The target was the acetolactate synthase small subunit from a Candidatus Saccharibacteria bacterium.

Target sequence, possibly a single domain: MKREGDHTYTLTLHVWNRPGVLVRCAQVFNRRSHNIESLHVTASGDEDISIMTITAFGKPAKMHQIVMQLQKIIDVKSVAEHQEA

Starting nanobody, numbered sequentially rather than by an antibody scheme: QVQLVESGGGSVQAGGSLRLSCAASGQTSRLAVMGWFRQAPGKEREGVAALLVGDGSTYYADSVKGRFTVSLDNAKNTVYLQMNSLKPEDTALYYCAAARVFRSPGLTVEYYDYWGQGTQVTVSA

Folding the sequences together gives this model.
């Protein structure tokens, strides 16, 4: 549920396509009791790399903490954080 | 650890063109964004252009849109800034920068982790 002062964030992760990467990414949100509004994974054209797109509502500082934790996951290649509105 | 080495700076007359290069070496596989910043004398460092390594999306400062183009050669880990229709106000020290996380709109100095030494661009009237 979007709260007053929240922004909509879209996070685009490029991940190595290996078992457990999805659950480890979701746990970053779960440990903070932060709802995922949507999650989608698609092929990247590289069989070893998938693109994971996560949307969530939140405040800038908390979202940045989530992003910093996501980029530390060994199978997460990169994270792009977009604040939509 | 990532090292960024810039080249291609110099002097040109207004209306001219220059192409800056920035070669990245070290642990480059986890870079999310590479970009260009500039600092003119007496001014704060400002974002010029940025490129997302993952999908090639680009971001430009309003003052350079349509004149500057950022591009990436993944095979060489080298980002370029093609600067066309140069104006005297483009005179500045140009820095290459990179980060492990992209944060939109991508032109904020504080969001970048690695920096080059800078290369001077001088545009005479």
């Amino acid at each position: 549920m979007k709260r007053e002062g929240d922004h909509t964030y879209t996070l685009t992760l490029h991940v190595w396509n290996r078992p457990g990467v999805l659950v480890r990414c979701a746990q970053v949100f779960n440990r903070r009791s932060h709802n995922i509004e949507s999650l989608h994974v698609t092929a990247s054209g590289d069989e070893d790399i998938s693109i994971m797109t996560i949307t969530a509502f939140g405040k800038p500082a908390k979202m940045h903490q989530i992003v910093m934790q996501l980029q530390k996951i060994i199978d997460v290649k990169s994270v792009a954080e977009h604040q939509e509105a | 650890q990532v090292q960024l080495v810039e080249s291609g700076g110099g002097s040109v007359q207004a209306g001219g063109s220059l192409r800056l290069s920035c070669a990245a070496s070290g642990q480059t596989s986890r870079l999310a964004v590479m970009g260009w910043f500039r600092q003119a004398p007496g001014k704060e460092r400002e974002g010029v252009a940025a490129l997302l390594v993952g999908d090639g999306s680009t971001y430009y400062a309003d003052s350079v849109k349509g004149r500057f183009t950022v591009s990436l050669d993944n095979a060489k880990n080298t980002v370029y800034l093609q600067m066309n229709s140069l104006k005297p106000e483009d005179t500045a020290l140009y820095y290459c920068a990179a980060a492990r996380v992209f944060r939109s709109p991508g032109l904020t100095v504080e969001y970048y982790d690695y920096w080059g030494q800078g290369t001077q661009v001088t545009v005479s009237a």

The structures and binding effects below are plausible, but all were computed and none measured.

## Candidate 1

Arg103Phe vs. the starting design: predicted stronger. In CDR3, the arginine had hydrogen-bonded to target His64 and formed a salt bridge with Glu81. Phenylalanine gave up both bonds but still lay against those residues, and added Val67 and Met68 of the target helix. This greasy patch probably suited a nonpolar ring better than a charge. Binder Tyr111 also settled against His64, and the candidate became the incumbent.

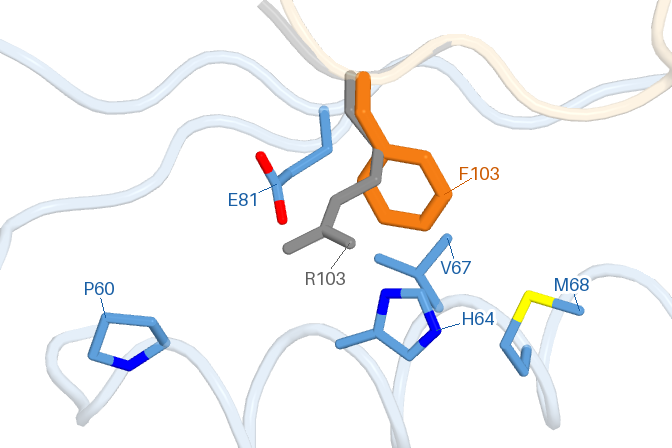
Arg103Phe near target His64, Val67, Met68 and Glu81, with the old side chain gray, the new one orange and target residues blue. Here and below, any dashes link polar atoms that lie close in one sampled model; only those that persist from model to model count as bonds in the text.

## Candidate 2

With Ser29Thr + Arg30Gly, the binder was predicted to bind much less strongly than the incumbent. In CDR1, Arg30 had rested on target Trp16 and Lys77 and hydrogen-bonded to the backbone of Gln71 and Val76. Glycine offered only a backbone bond to Ser78, while Thr29 traded a backbone bond to Lys77 for packing. Losing the arginine's reach was a likely cost, though the substitutions were not separated.

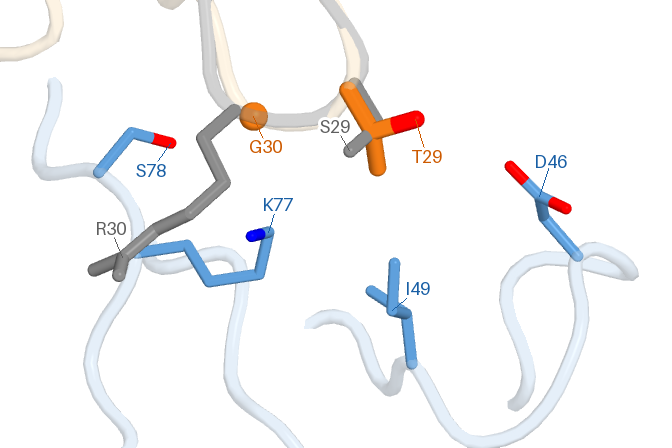
Ser29Thr + Arg30Gly, with the old binder laid onto the new pose, near target Asp46, Ile49, Lys77 and Ser78.

## Candidate 3

Had Phe103Tyr been adopted, the target would have been held more weakly, according to the prediction. The ring kept target His64, Val67 and Glu81 but lost Met68. The added hydroxyl may have been unwelcome at this largely nonpolar spot.

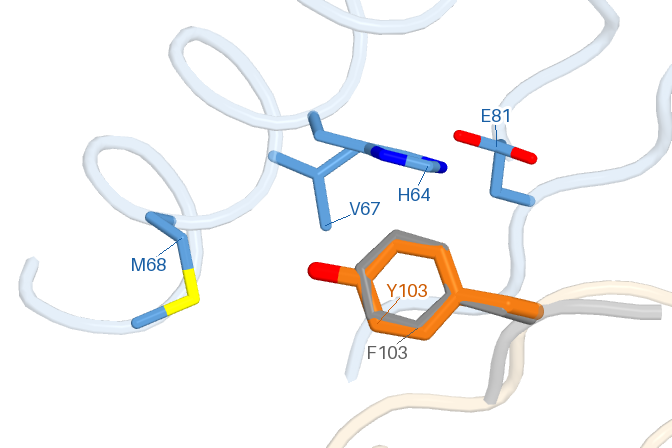
Phe103Tyr beside target His64, Val67, Met68 and Glu81.

## Candidate 4

Val101Ile seemed to diminish predicted affinity. Valine at this CDR3 position sat on target Val67 and Gln71; isoleucine kept both and also reached Met68. The contacts did not explain the decline, and valine stayed.

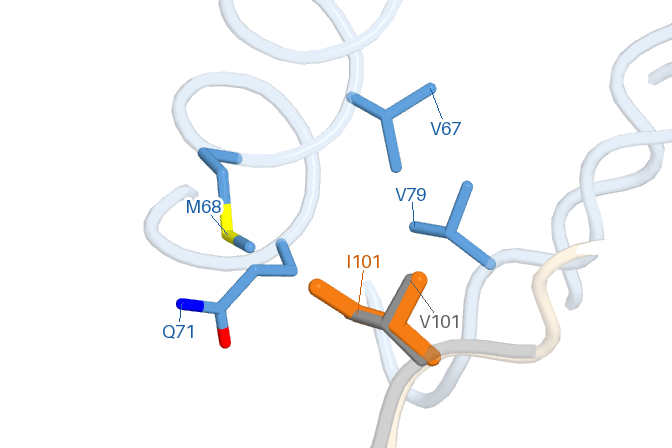
Val101Ile among target Val67, Met68, Gln71 and Val79.

## Candidate 5

Phe103Arg + Tyr111Arg vs. the incumbent: predicted much weaker. Arg103 recovered its bonds to target His64 and Glu81 but gave up Val67 and Met68. Arg111, also in CDR3, found no lasting partner where tyrosine had leaned on His64. Undoing the first substitution presumably accounted for part of the loss.

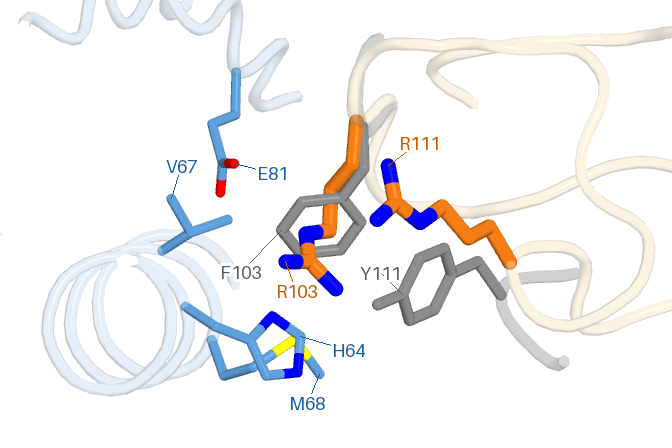
Phe103Arg + Tyr111Arg near target His64, Val67, Met68 and Glu81.

## Candidate 6

Edited by Phe103Tyr + Tyr111Arg, the binder was expected to bind less strongly. Both new side chains hydrogen-bonded to target His64, but position 103 again lost Met68 and position 111 lost its packing on His64. Phe103Tyr had already fallen short alone, and the added polar contacts did not rescue it.

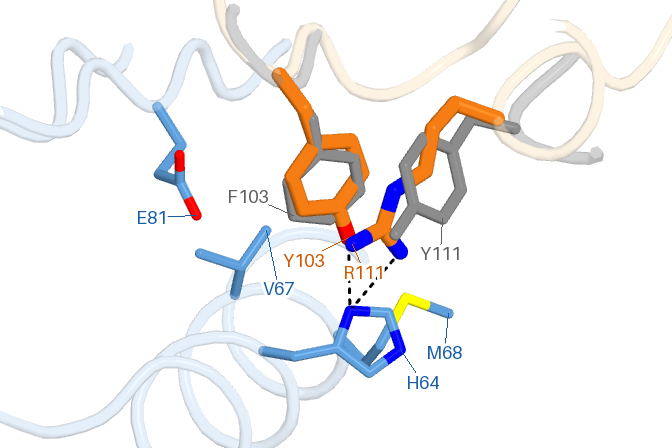
Phe103Tyr + Tyr111Arg near target His64, Val67, Met68 and Glu81.

## Candidate 7

With Gly54Tyr adopted, the target was predicted to be held more tightly. This CDR2 glycine had only grazed target His14. Tyrosine lay against His14 and Thr12 and hydrogen-bonded to the latter, apparently covering strand surface that glycine had left unused. It joined Phe103 in the incumbent.

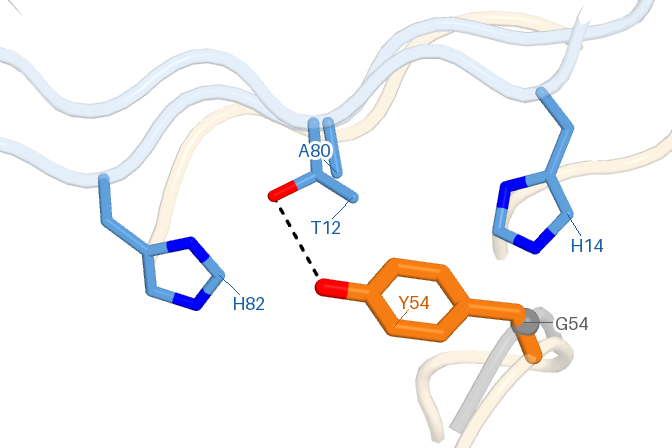
Gly54Tyr with target Thr12, His14, Ala80 and His82.

## Candidate 8

Arg30Ile appeared to lower computed affinity. Arginine had packed against target Trp16 and Lys77 and bonded to the Val76 backbone, whereas isoleucine merely brushed Lys77 and Ser78. Binder Ser29 and Arg100 picked up hydrogen bonds to Lys77, without making up the difference. This single substitution suggested that the site needed a long hydrogen-bond donor.

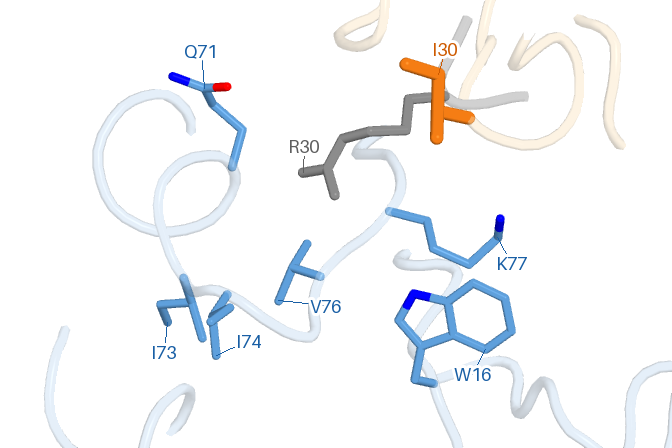
Arg30Ile near target Trp16, Gln71, Ile74, Val76 and Lys77.

## Candidate 9

Leu52Glu + Pro105Gly vs. the incumbent: predicted stronger. In CDR2, position 52 exchanged packing on target Ala80 for a hydrogen bond to His82, while binder Tyr59 lost its own bond to His82 and Tyr54 slipped off Thr12. Position 105 made no lasting target contact before or after, but neighboring Ser104 gained bonds to Glu81 and Gln83. Glycine may have let CDR3 settle closer. Neither substitution could be credited alone, and both were carried forward.

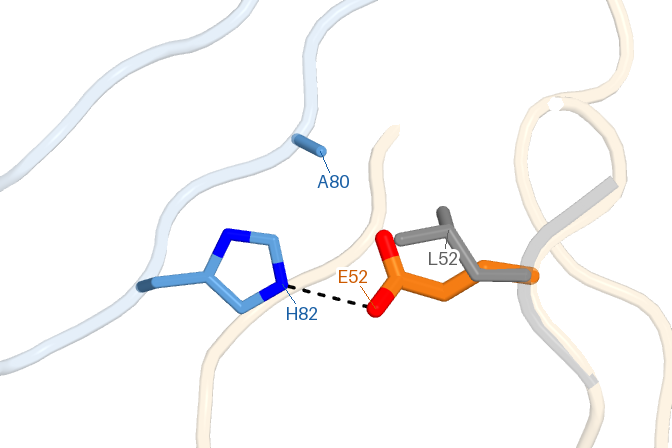
Leu52Glu beside target Ala80 and His82.

## Candidate 10

Carrying Phe102Leu, the binder was predicted to bind far less strongly. Phe102 in CDR3 had paired its backbone with target Val79 and Glu81, as adjacent strands do, and laid its ring over Ala80 and His82. Leucine preserved the pairing and the Ala80 contact but lost His82. Although binder Tyr59 regained its bond there, the broad aromatic face seemed hard to replace.

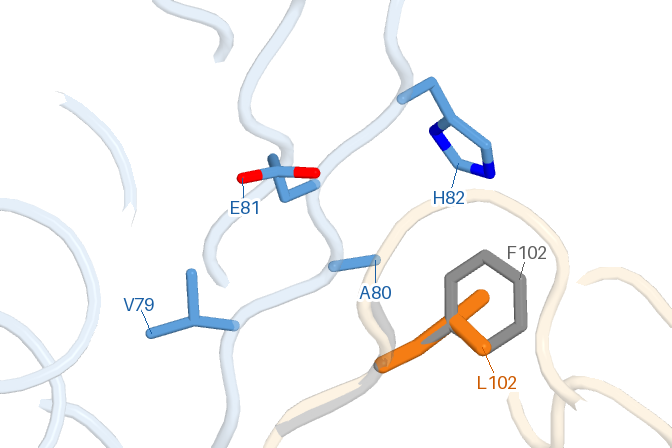
Phe102Leu along target Val79, Ala80, Glu81 and His82.

## Candidate 11

Under Phe102Asn, the modelled hold on the target was far weaker. No reliable binding arrangement emerged, so new contacts could not be read. Like leucine, the small, polar asparagine lacked a ring to cover target Ala80 and His82, which may explain both results.

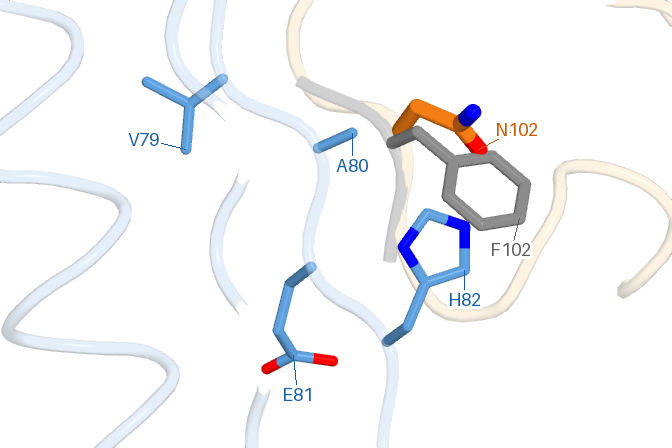
Phe102Asn with target Val79, Ala80, Glu81 and His82.

## Candidate 12

Glu52His + Arg100Asn seemed to cut predicted affinity sharply. Glu52 had hydrogen-bonded to target His82, while Arg100 in CDR3 had only skimmed Gln71, Ser78 and Val79. The new complex could not be placed with confidence, leaving unclear which substitution was responsible.

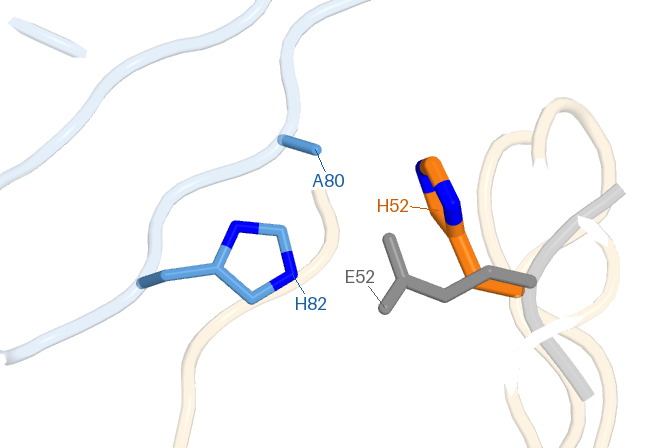
Glu52His beside target Ala80 and His82.

## Candidate 13

Tyr54Ala vs. the incumbent: predicted weaker. By this stage the tyrosine rested on target His14 and hydrogen-bonded to Lys77. Alanine scarcely reached His14, much like the original glycine, supporting the inference that this position benefited from a large side chain.

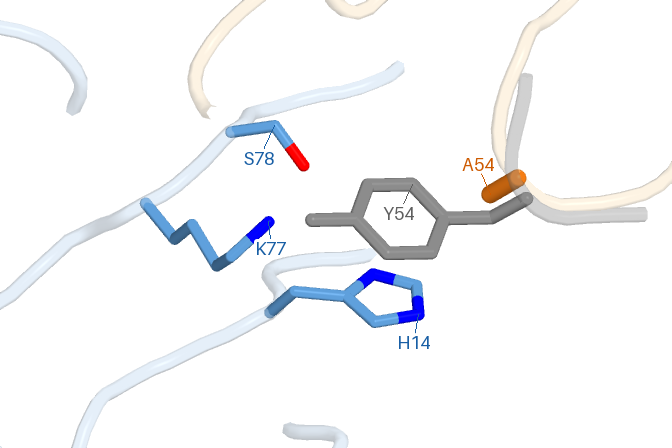
Tyr54Ala near target His14, Lys77 and Ser78.

## Candidate 14

With Ser104Arg, the binder was expected to bind much less strongly. This CDR3 serine had made several hydrogen bonds to target Glu81 and the Gln83 backbone while nestling against His82 and Gln83. Arginine kept the backbone pairing with Glu81 and still engaged Gln83, but lost His82 and the other Glu81 bonds. A small hydroxyl-bearing side chain probably fitted this strand edge better.

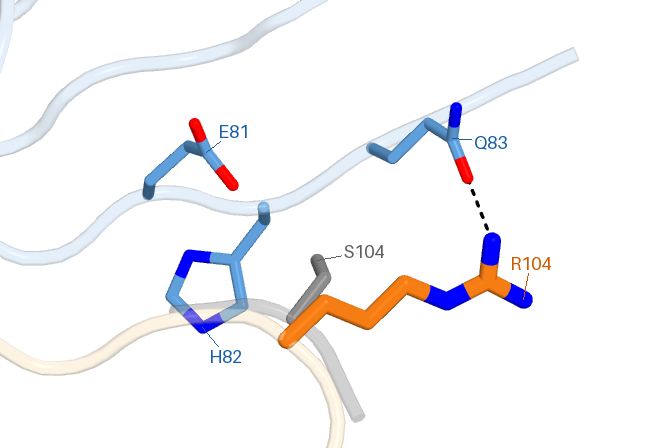
Ser104Arg along target Glu81, His82 and Gln83.

## Candidate 15

Had Tyr54Gln + Ser104Gln been adopted, the predicted grip on the target would have been far looser. Gln54 still touched target His14 but lost the bond to Lys77. Gln104 retained most of serine's contacts, apart from a bond to the Glu81 backbone. These modest changes did not fully explain so large a drop, and the two effects could not be separated.

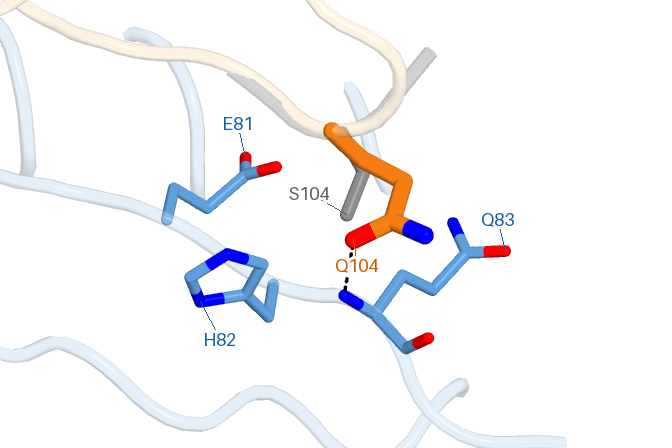
Ser104Gln along target Glu81, His82 and Gln83.

## Candidate 16

Arg30Val + Arg100Leu appeared to reduce computed affinity greatly, and no dependable model of the complex resulted. Valine could not supply Arg30's side-chain hydrogen bonds to the backbone of target Ile74 and Val76, in line with the earlier losses at that position. Arg100 had made only glancing contacts, but its replacement may also have contributed.

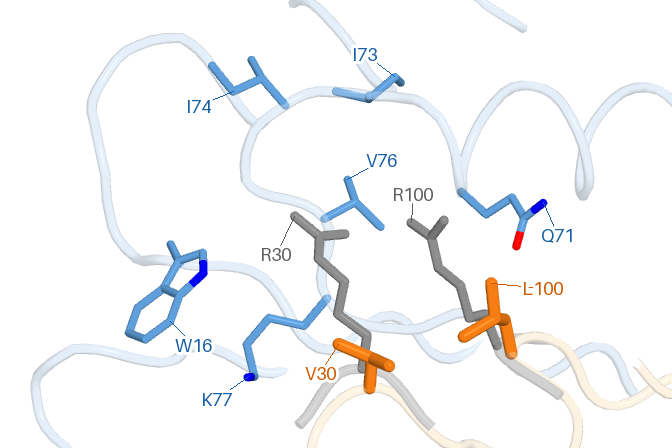
Arg30Val + Arg100Leu near target Trp16, Gln71, Ile74, Val76 and Lys77.

## The final design

Candidate 9 was the best overall, carrying Leu52Glu + Gly54Tyr + Arg103Phe + Pro105Gly. It was predicted to bind far more strongly than the starting nanobody, with a confidently modelled interface.

Final sequence: QVQLVESGGGSVQAGGSLRLSCAASGQTSRLAVMGWFRQAPGKEREGVAALEVYDGSTYYADSVKGRFTVSLDNAKNTVYLQMNSLKPEDTALYYCAAARVFFSGGLTVEYYDYWGQGTQVTVSA

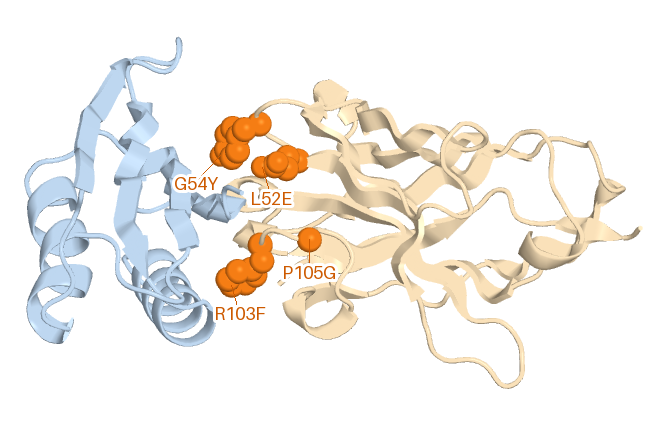
The whole final complex, with the target pale blue, the binder pale orange and the side chains that differ from the start as orange spheres.

## What the target wants

The predictions favored a CDR3 that paired with the target's Val79 to Gln83 strand while covering the nearby helix. On the binder, that meant Phe102 over target Ala80 and His82, a small Ser104 bonding to Glu81 and Gln83, and nonpolar Val101 and Phe103 against the helix around Val67. Binder Tyr111 added contact with target His64.

Outside CDR3, they favored binder Arg30 reaching the target backbone around Ile74 and Val76, and a large side chain, Tyr54, on target His14. Binder Glu52, bonded to target His82, and Gly105 were supported only as a pair.

The changes to avoid, on these predictions, were removing the ring at 102, enlarging 101 or 104, putting a charge or hydroxyl at 103, and shortening 30 or 54. Both candidates that replaced Arg100 also fared poorly, though each carried a second substitution.